# A nanobody against a RelE/StbE toxin

Our target is a bacterial mRNA interferase of the RelE/StbE family, the toxin of a type II toxin-antitoxin system. The site is a largely hydrophobic surface where helices meet a strand.

Target sequence: MLKLSYTSQFKRDYKRYEHNKTVVDALQEALNKLITEIPLPAKYKDHQLKGNLNNCRECHLTPDVLLLYRIQDEVLILVRIGTHSNLFN

Starting nanobody: QVQLVETGGGLVQAGGSLRLSCATSGFTLEDYDIGWYRQAPGKERELVASIILRAIKVYADSVKGRFTISRDNAKNTISLEMNSLKPDDTAVYYCNINDEDDPYVENWGQGTQVTVSS

Backbone model:
């Protein structure tokens, strides 16, 4: 099982969503899979990012809300959460 | 000082239920990622269930649907309700708190033995 870590920016991002039941429920399912190293269901469209963020993965918690994360040294690092425009401009 | 005391372990037949409790003191429980871990003889300590980000519950795949983690901030207690117990659940169970401000401090209880007979 992976250890869990959060960036400061993820903690700030999450405040926006902590009361959104749809996002929180999806994040819970995703984290249960990721922490136990079970593949995410296809609906999350989990994939590696390109370019400067090629050490990160992204998945879709909802059609509009993305989770950016990385796995490094058996640590699951939650990097960002937000809409595509909020994360990428 | 931070203190963690596990209770509720014991011997139970397969299919039975137990409720573990972890009494906590010396901190505000809501502010921490918390969890239950277990260690069977000859195995490494493994996560059983946790509450993270104040409300997100995570379970090991082997206990999902059978175990429920809960937190009572007013009573400073963390609980693990265990149903449909199997012999493979036999282990010492520990509660733990992850201190984000000091990641090198381990906050473990003494543990409570759970033994599930067939």
């Amino acid at each position: 099982m992976l250890k869990l870590s959060y960036t400061s920016q993820f903690k700030r991002d999450y405040k926006r969503y902590e009361h959104n039941k749809t996002v929180v429920d999806a994040l819970q399912e995703a984290l249960n899979k990721l922490i136990t190293e079970i593949p995410l269901p296809a609906k999350y469209k989990d994939h590696q990012l390109k370019g400067n963020l090629n050490n990160c993965r992204e998945c879709h918690l909802t059609p509009d809300v993305l989770l950016l994360y990385r796995i490094q040294d058996e640590v699951l690092i939650l990097v960002r959460i937000g809409t595509h425009s909020n994360l990428f401009n | 000082q931070v203190q963690l005391v596990e209770t509720g372990g014991g011997l139970v037949q397969a299919g039975g239920s137990l409720r573990l409790s972890c009494a906590t003191s010396g901190f505000t429980l809501e502010d921490y990622d918390i969890g239950w871990y277990r260690q069977a003889p000859g195995k490494e300590r493994e996560l059983v269930a946790s509450i993270i980000l104040r409300a997100i519950k995570v379970y090991a795949d082997s206990v999902k649907g059978r175990f429920t983690i809960s937190r009572d901030n007013a009573k400073n207690t963390i609980s693990l309700e265990m149903n449909s117990l199997k012999p493979d659940d036999t282990a010492v169970y520990y509660c733990n708190i992850n201190d984000e401000d000091d990641p090198y401090v381990e906050n473990w209880g003494q543990g409570t033995q759970v033994t599930v007979s067939s």

Numbering runs sequentially along each chain, with no antibody scheme. The target offers an aromatic patch of Y6, F10 and Y14, beside a helix carrying L27, Q28, L31, N32 and I35. The nanobody meets them mainly through CDR2. Every structure and every effect on binding here is computed, and none is measured. Each step mutates the running best and is compared with it.

## CDR2 and the aromatic patch

We begin in CDR2 with L to Y at position 53 and A to W at position 55, and the design ranks far worse. The binder's L53 lies against the target's Y6, F10 and Y14, while A55 only grazes the target's Q28. Two larger rings may crowd this space, but the mutant cannot be placed reliably, so that is a guess.

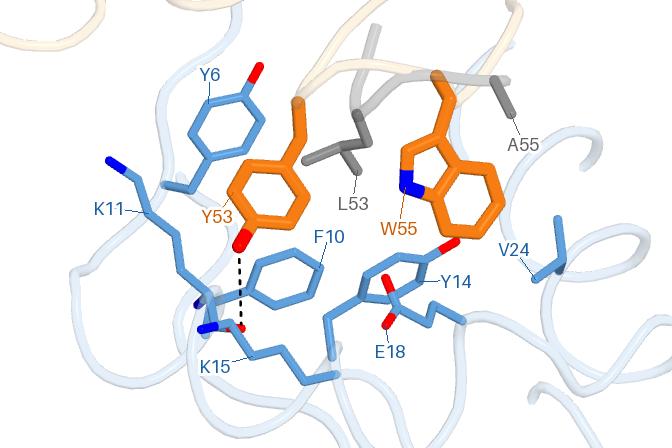
L to Y at position 53 and A to W at position 55 near target Y6, F10 and Y14, with old side chains gray, new ones orange and target residues blue. Dashes in these pictures mark polar contacts in a single prediction; only those that persist from model to model count as bonds in the text.

Next, L to A at position 53 and Y to Q at position 59, also in CDR2, are predicted to diminish binding sharply. Alanine gains a backbone hydrogen bond to the target's Y6 but cannot reach F10 or Y14. The binder shifts, and its I56 moves onto those rings. Position 59 keeps its backbone bond to the target's N32, so the smaller side chain at 53 is the likelier cause.

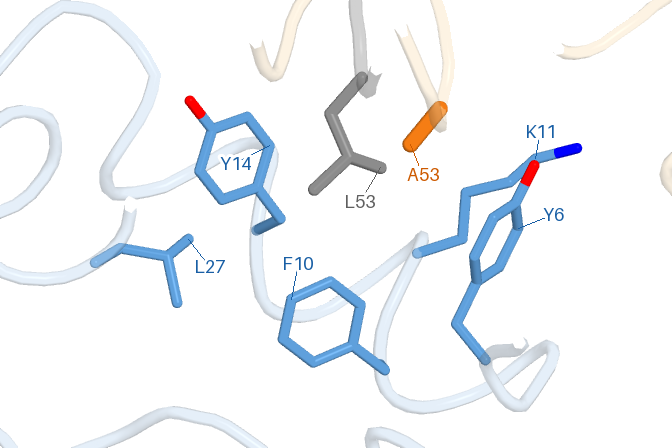
L to A at position 53, with target Y6, F10 and Y14.

With L to V at position 53 and I to L at position 56, the design ranks much lower. Valine touches the target's Y6 and K11, giving up F10 and Y14. Leucine 56 reaches Y14, but binder positions 57 and 58 lose hold of the target's N32. New contacts elsewhere, including a salt bridge, apparently cannot compensate.

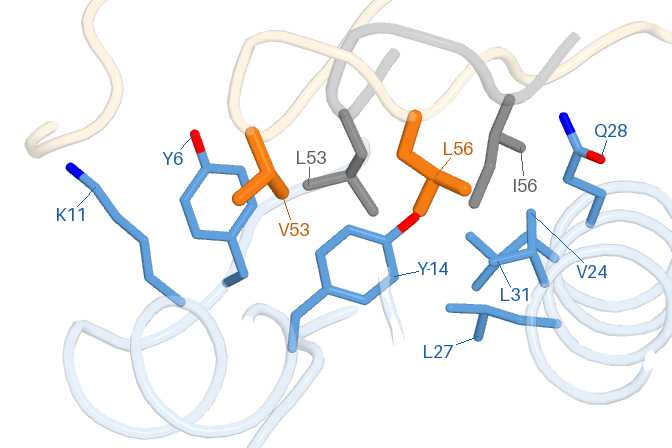
L to V at position 53 and I to L at position 56, with target Y6, Y14, L27 and Q28.

Pairing L to A at position 53 with V to P at position 58 is expected to reduce affinity greatly. The binder's V58 normally rests on the target's N32 and I35, and proline could distort the backbone there while alanine underfills the aromatic patch. No dependable structure emerges to check this.

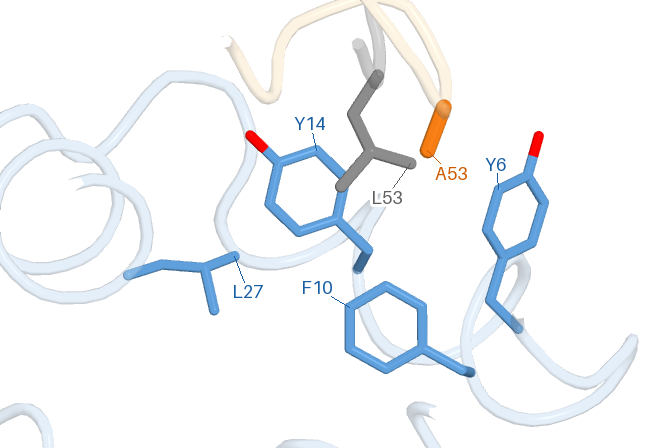
L to A at position 53, with target Y6, F10, Y14 and L27.

Now D to E at position 33, in CDR1, joins L to N at position 53, and the result ranks far lower. The binder's D33 hydrogen-bonds to the target's Y6. Glutamate might overshoot, and a polar asparagine seems ill suited to a bed of rings, though the mutant's placement is too uncertain to tell.

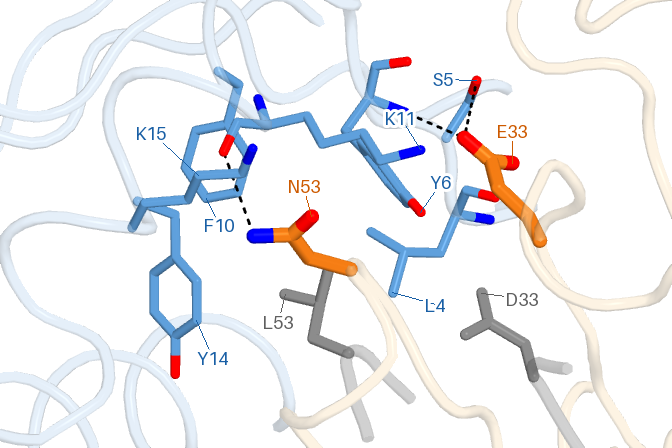
D to E at position 33 and L to N at position 53, with target Y6, F10 and Y14.

## CDR2 along the helix and beside it

I to V at position 56 with K to Q at position 57 ranks worse. Isoleucine touches the target's L27 and Q28, whereas valine, a carbon shorter, keeps only Q28. Position 57 bonds to the target's Q28 and N32 through its backbone, and glutamine preserves that. Lost hydrophobic contact is the plausible cost.

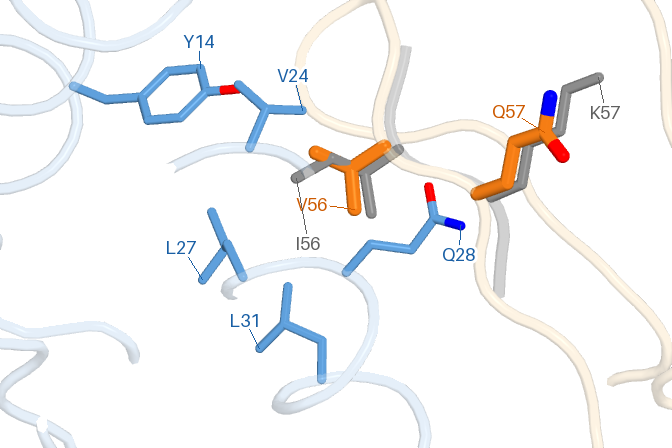
I to V at position 56 and K to Q at position 57, with target L27, Q28 and L31.

The same K to Q at position 57, now with L to V at position 53, is predicted to diminish binding severely. No trustworthy arrangement is found. Since glutamine kept its backbone bonds a moment ago, suspicion falls on the shortened side chain at 53.

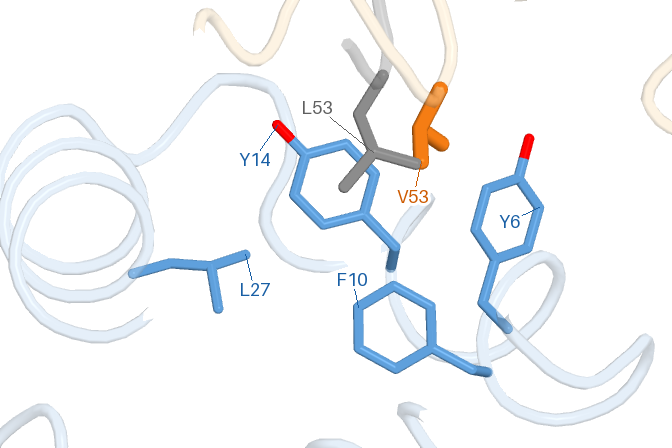
L to V at position 53, with target Y6, F10 and Y14.

L to V at position 53 alongside Y to L at position 59 ranks far worse. Again the complex is too uncertain to read. Valine at 53 has now fared badly with three different partners, which suggests it is too short for the aromatic patch.

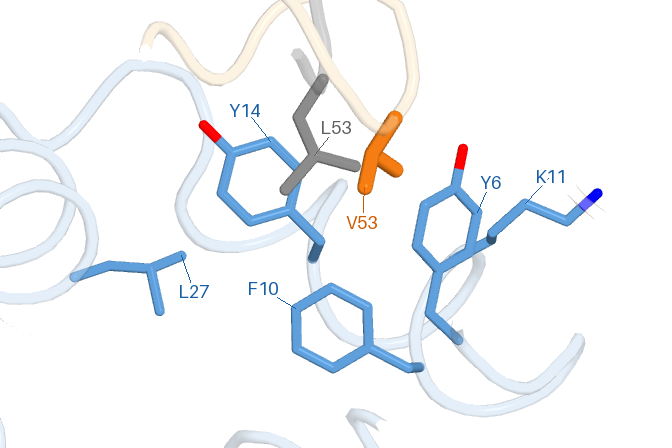
L to V at position 53, with target Y6, F10, K11 and Y14.

A to R at position 55 with K to L at position 57 is expected to enhance affinity. Where alanine only brushed the target's Q28, the long arginine hydrogen-bonds to the backbone of the target's E18. Leucine keeps the backbone bonds at 57 and offers the helix a nonpolar neighbor. Either could help, and both carry forward into the new running best.

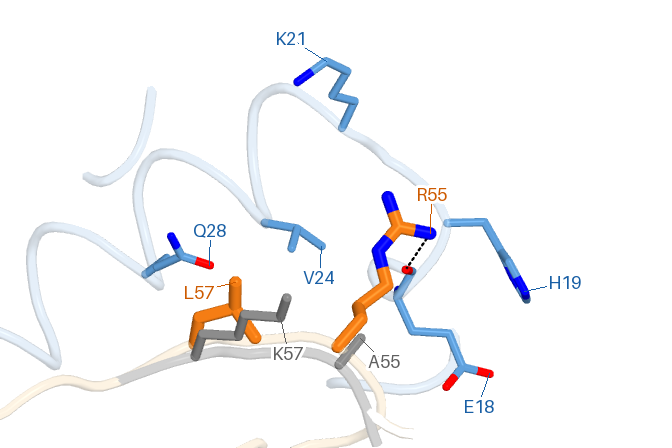
A to R at position 55 and K to L at position 57, with target E18, V24 and Q28.

From there, L to F at position 53 and L to E at position 57 rank lower. Phenylalanine meets the same target rings, and glutamate keeps the backbone bonds. CDR3 even gains salt bridges to the target's K11. But the binder's I52 leaves the target's L4, and its I56 leaves L31, so the bulkier ring may be lifting its neighbors away.

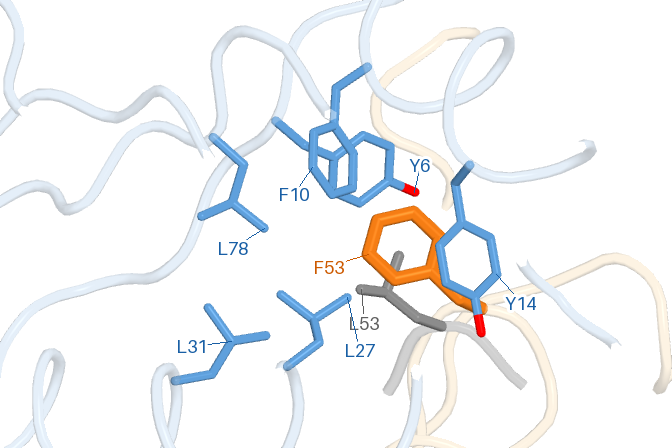
L to F at position 53, with target Y6, F10, Y14 and L31.

Combining D to V at position 33 with L to F at position 53 is expected to reduce affinity substantially. Valine touches the target's L4, S5 and Y6, but cannot make aspartate's hydrogen bond to Y6. Phenylalanine stays on the rings and adds the target's K11, yet the binder shifts and its I56 again loses the target's L31. More contacts need not mean a better fit.

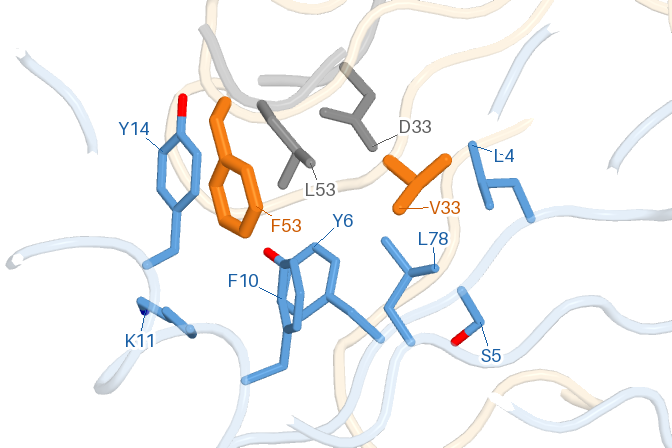
D to V at position 33 and L to F at position 53, with target L4, Y6, F10 and Y14.

The design with I to L at position 56 and L to N at position 57 ranks worse. In the running best, I56 spans the target's L27, Q28 and L31. Leucine, the same size but branched differently, keeps only L27, and position 57 loses its backbone bond to the target's N32. The loop seems to sit less snugly on the helix.

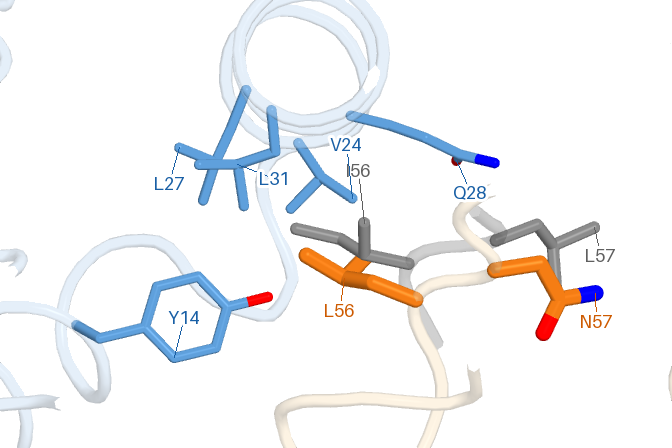
I to L at position 56 and L to N at position 57, with target L27, Q28 and L31.

I to Q at position 52 and R to K at position 55, both in CDR2, are predicted to diminish binding. Glutamine still touches the target's L4 and adds a hydrogen bond to Y6, while lysine keeps the bond to the target's E18 backbone and touches V24. The binder's I56 does slip off the target's L31, which may outweigh those gains.

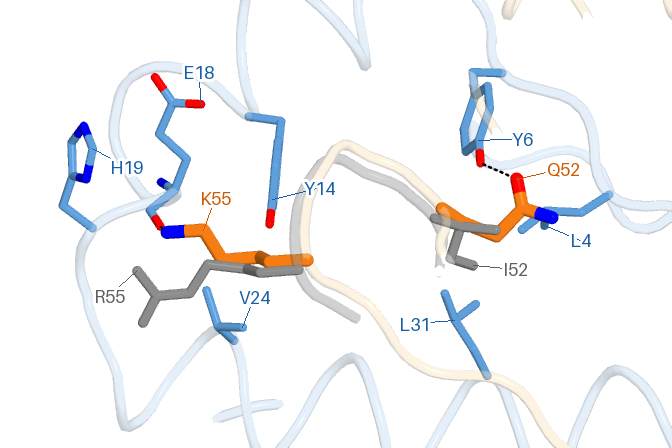
I to Q at position 52 and R to K at position 55, with target L4, Y6, E18 and V24.

## CDR3, CDR1 and the target's strand

In CDR3, P to Q at position 103 with E to K at position 106 ranks higher. Neither original residue has a lasting contact with the target. Glutamine just skims the target's K3 and L4, and lysine stays clear, so the contacts do not explain the gain. This becomes the running best, with both mutations kept.

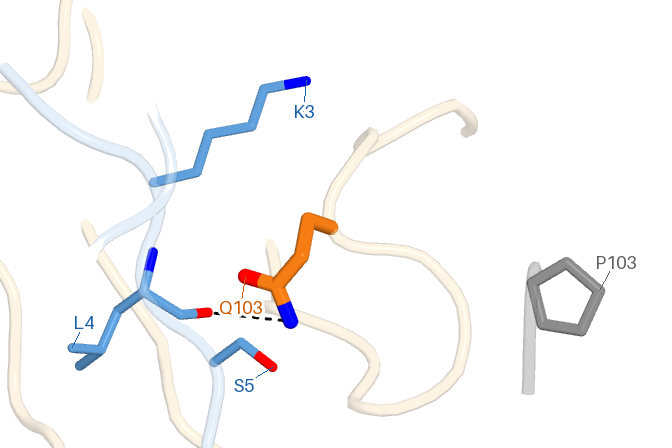
P to Q at position 103, with the old binder overlaid on the new pose, near target K3, L4 and S5.

D to N at position 33 and E to R at position 100, in CDR3, rank far lower. Asparagine keeps the hydrogen bond to the target's Y6, and arginine turns a glancing contact into a closer one with the target's S5 and Y6. Those contacts give no reason for the drop. Charge might, since both mutations remove an acid near the target's K11.

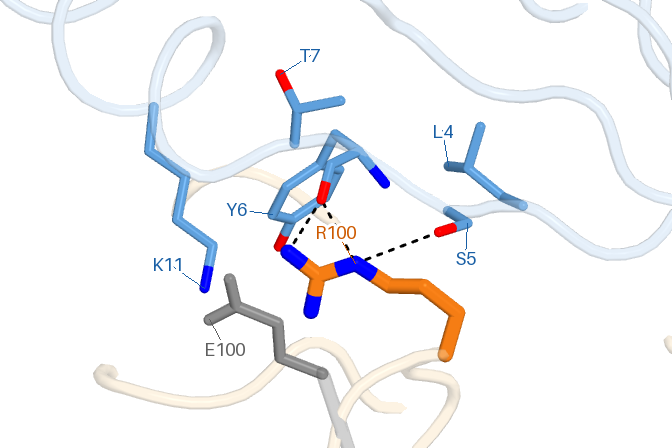
E to R at position 100, with the old binder overlaid on the new pose, near target S5, Y6 and K11.

## The rings and the helix face

L to D at position 53 with I to M at position 56 is predicted to diminish binding drastically. Both original side chains lie on largely nonpolar target surface, the rings for 53 and the helix for 56. Burying a charge among rings is generally costly, but there is no credible model of this complex to confirm that reading.

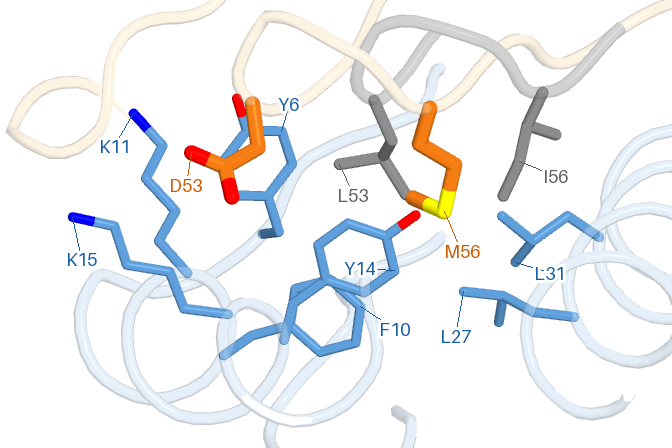
L to D at position 53 and I to M at position 56, with target F10, Y14, L27 and L31.

With D to R at position 33 and L to F at position 53, the design ranks much worse. Arginine abandons the target's Y6 for the backbone of L4. Phenylalanine reaches beyond the rings to the target's L78, while the binder's I56 loses L31 and its V58 loses N32. Reaching deeper may again come at the expense of the helix contacts.

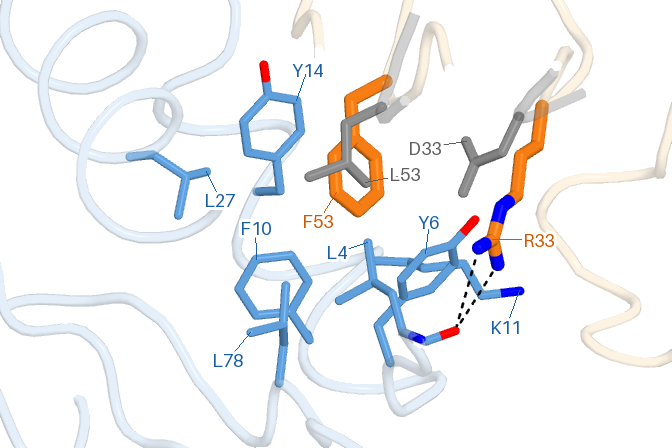
D to R at position 33 and L to F at position 53, with target L4, Y6, F10, Y14 and L78.

R to S at position 55 with V to I at position 58 is predicted to boost binding. Serine gives up the bond to the target's E18 backbone and only lightly meets Y14, V24 and Q28, so that bond appears dispensable. Isoleucine keeps valine's contacts with the target's N32 and I35 and adds L31. The extra hydrophobic contact is an appealing explanation, though the mutations are not tested apart. Both stay in the running best.

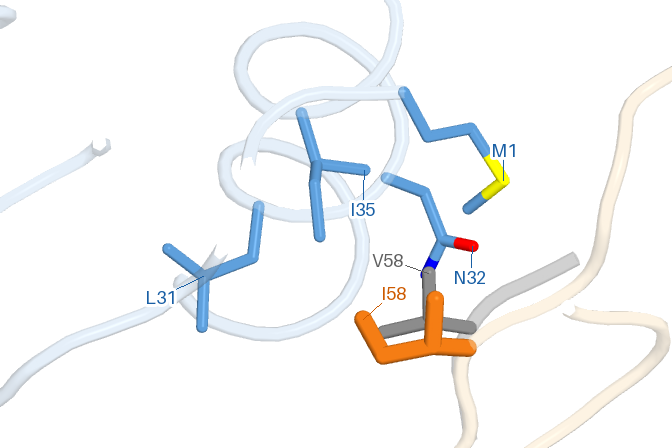
V to I at position 58, with target L31, N32 and I35.

## The whole interface

That design is the best overall, and it ranks far better than the start. It carries S55, L57, I58, Q103 and K106. Its interface is confidently modelled, and includes a salt bridge from the binder's R54 to the target's E18, with framework residues L47 and D61 against the target's M1 and T36.

Final nanobody: QVQLVETGGGLVQAGGSLRLSCATSGFTLEDYDIGWYRQAPGKERELVASIILRSILIYADSVKGRFTISRDNAKNTISLEMNSLKPDDTAVYYCNINDEDDQYVKNWGQGTQVTVSS

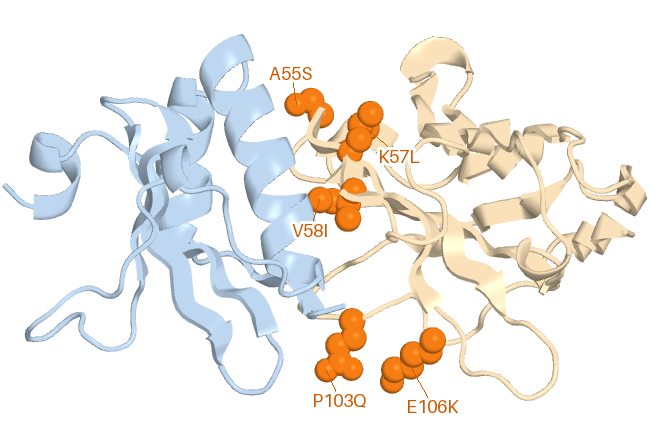
The final complex, with the target pale blue, the binder pale orange and side chains that differ from the start as orange spheres.

So what does this target want? Every mutation comes paired with another, so these preferences are inferences. The predictions favor a CDR2 that covers the aromatic patch and the helix at once. That means leucine at binder position 53 on the target's Y6, F10 and Y14, isoleucine at 56 on L27, Q28 and L31, and isoleucine at 58 on L31, N32 and I35. They favor aspartate at 33, hydrogen-bonded to the target's Y6, and intact backbone bonds from 57 and 59 to the helix, with leucine a good occupant of 57. Position 55 can be small.

The predictions disfavor smaller, polar or aromatic replacements at 53, a shorter or differently shaped side chain at 56, and swapping the acids at 33 and 100 together. Above all, they discourage buying new polar contacts at the edges by loosening CDR2's hold on the target's rings, L31 and N32.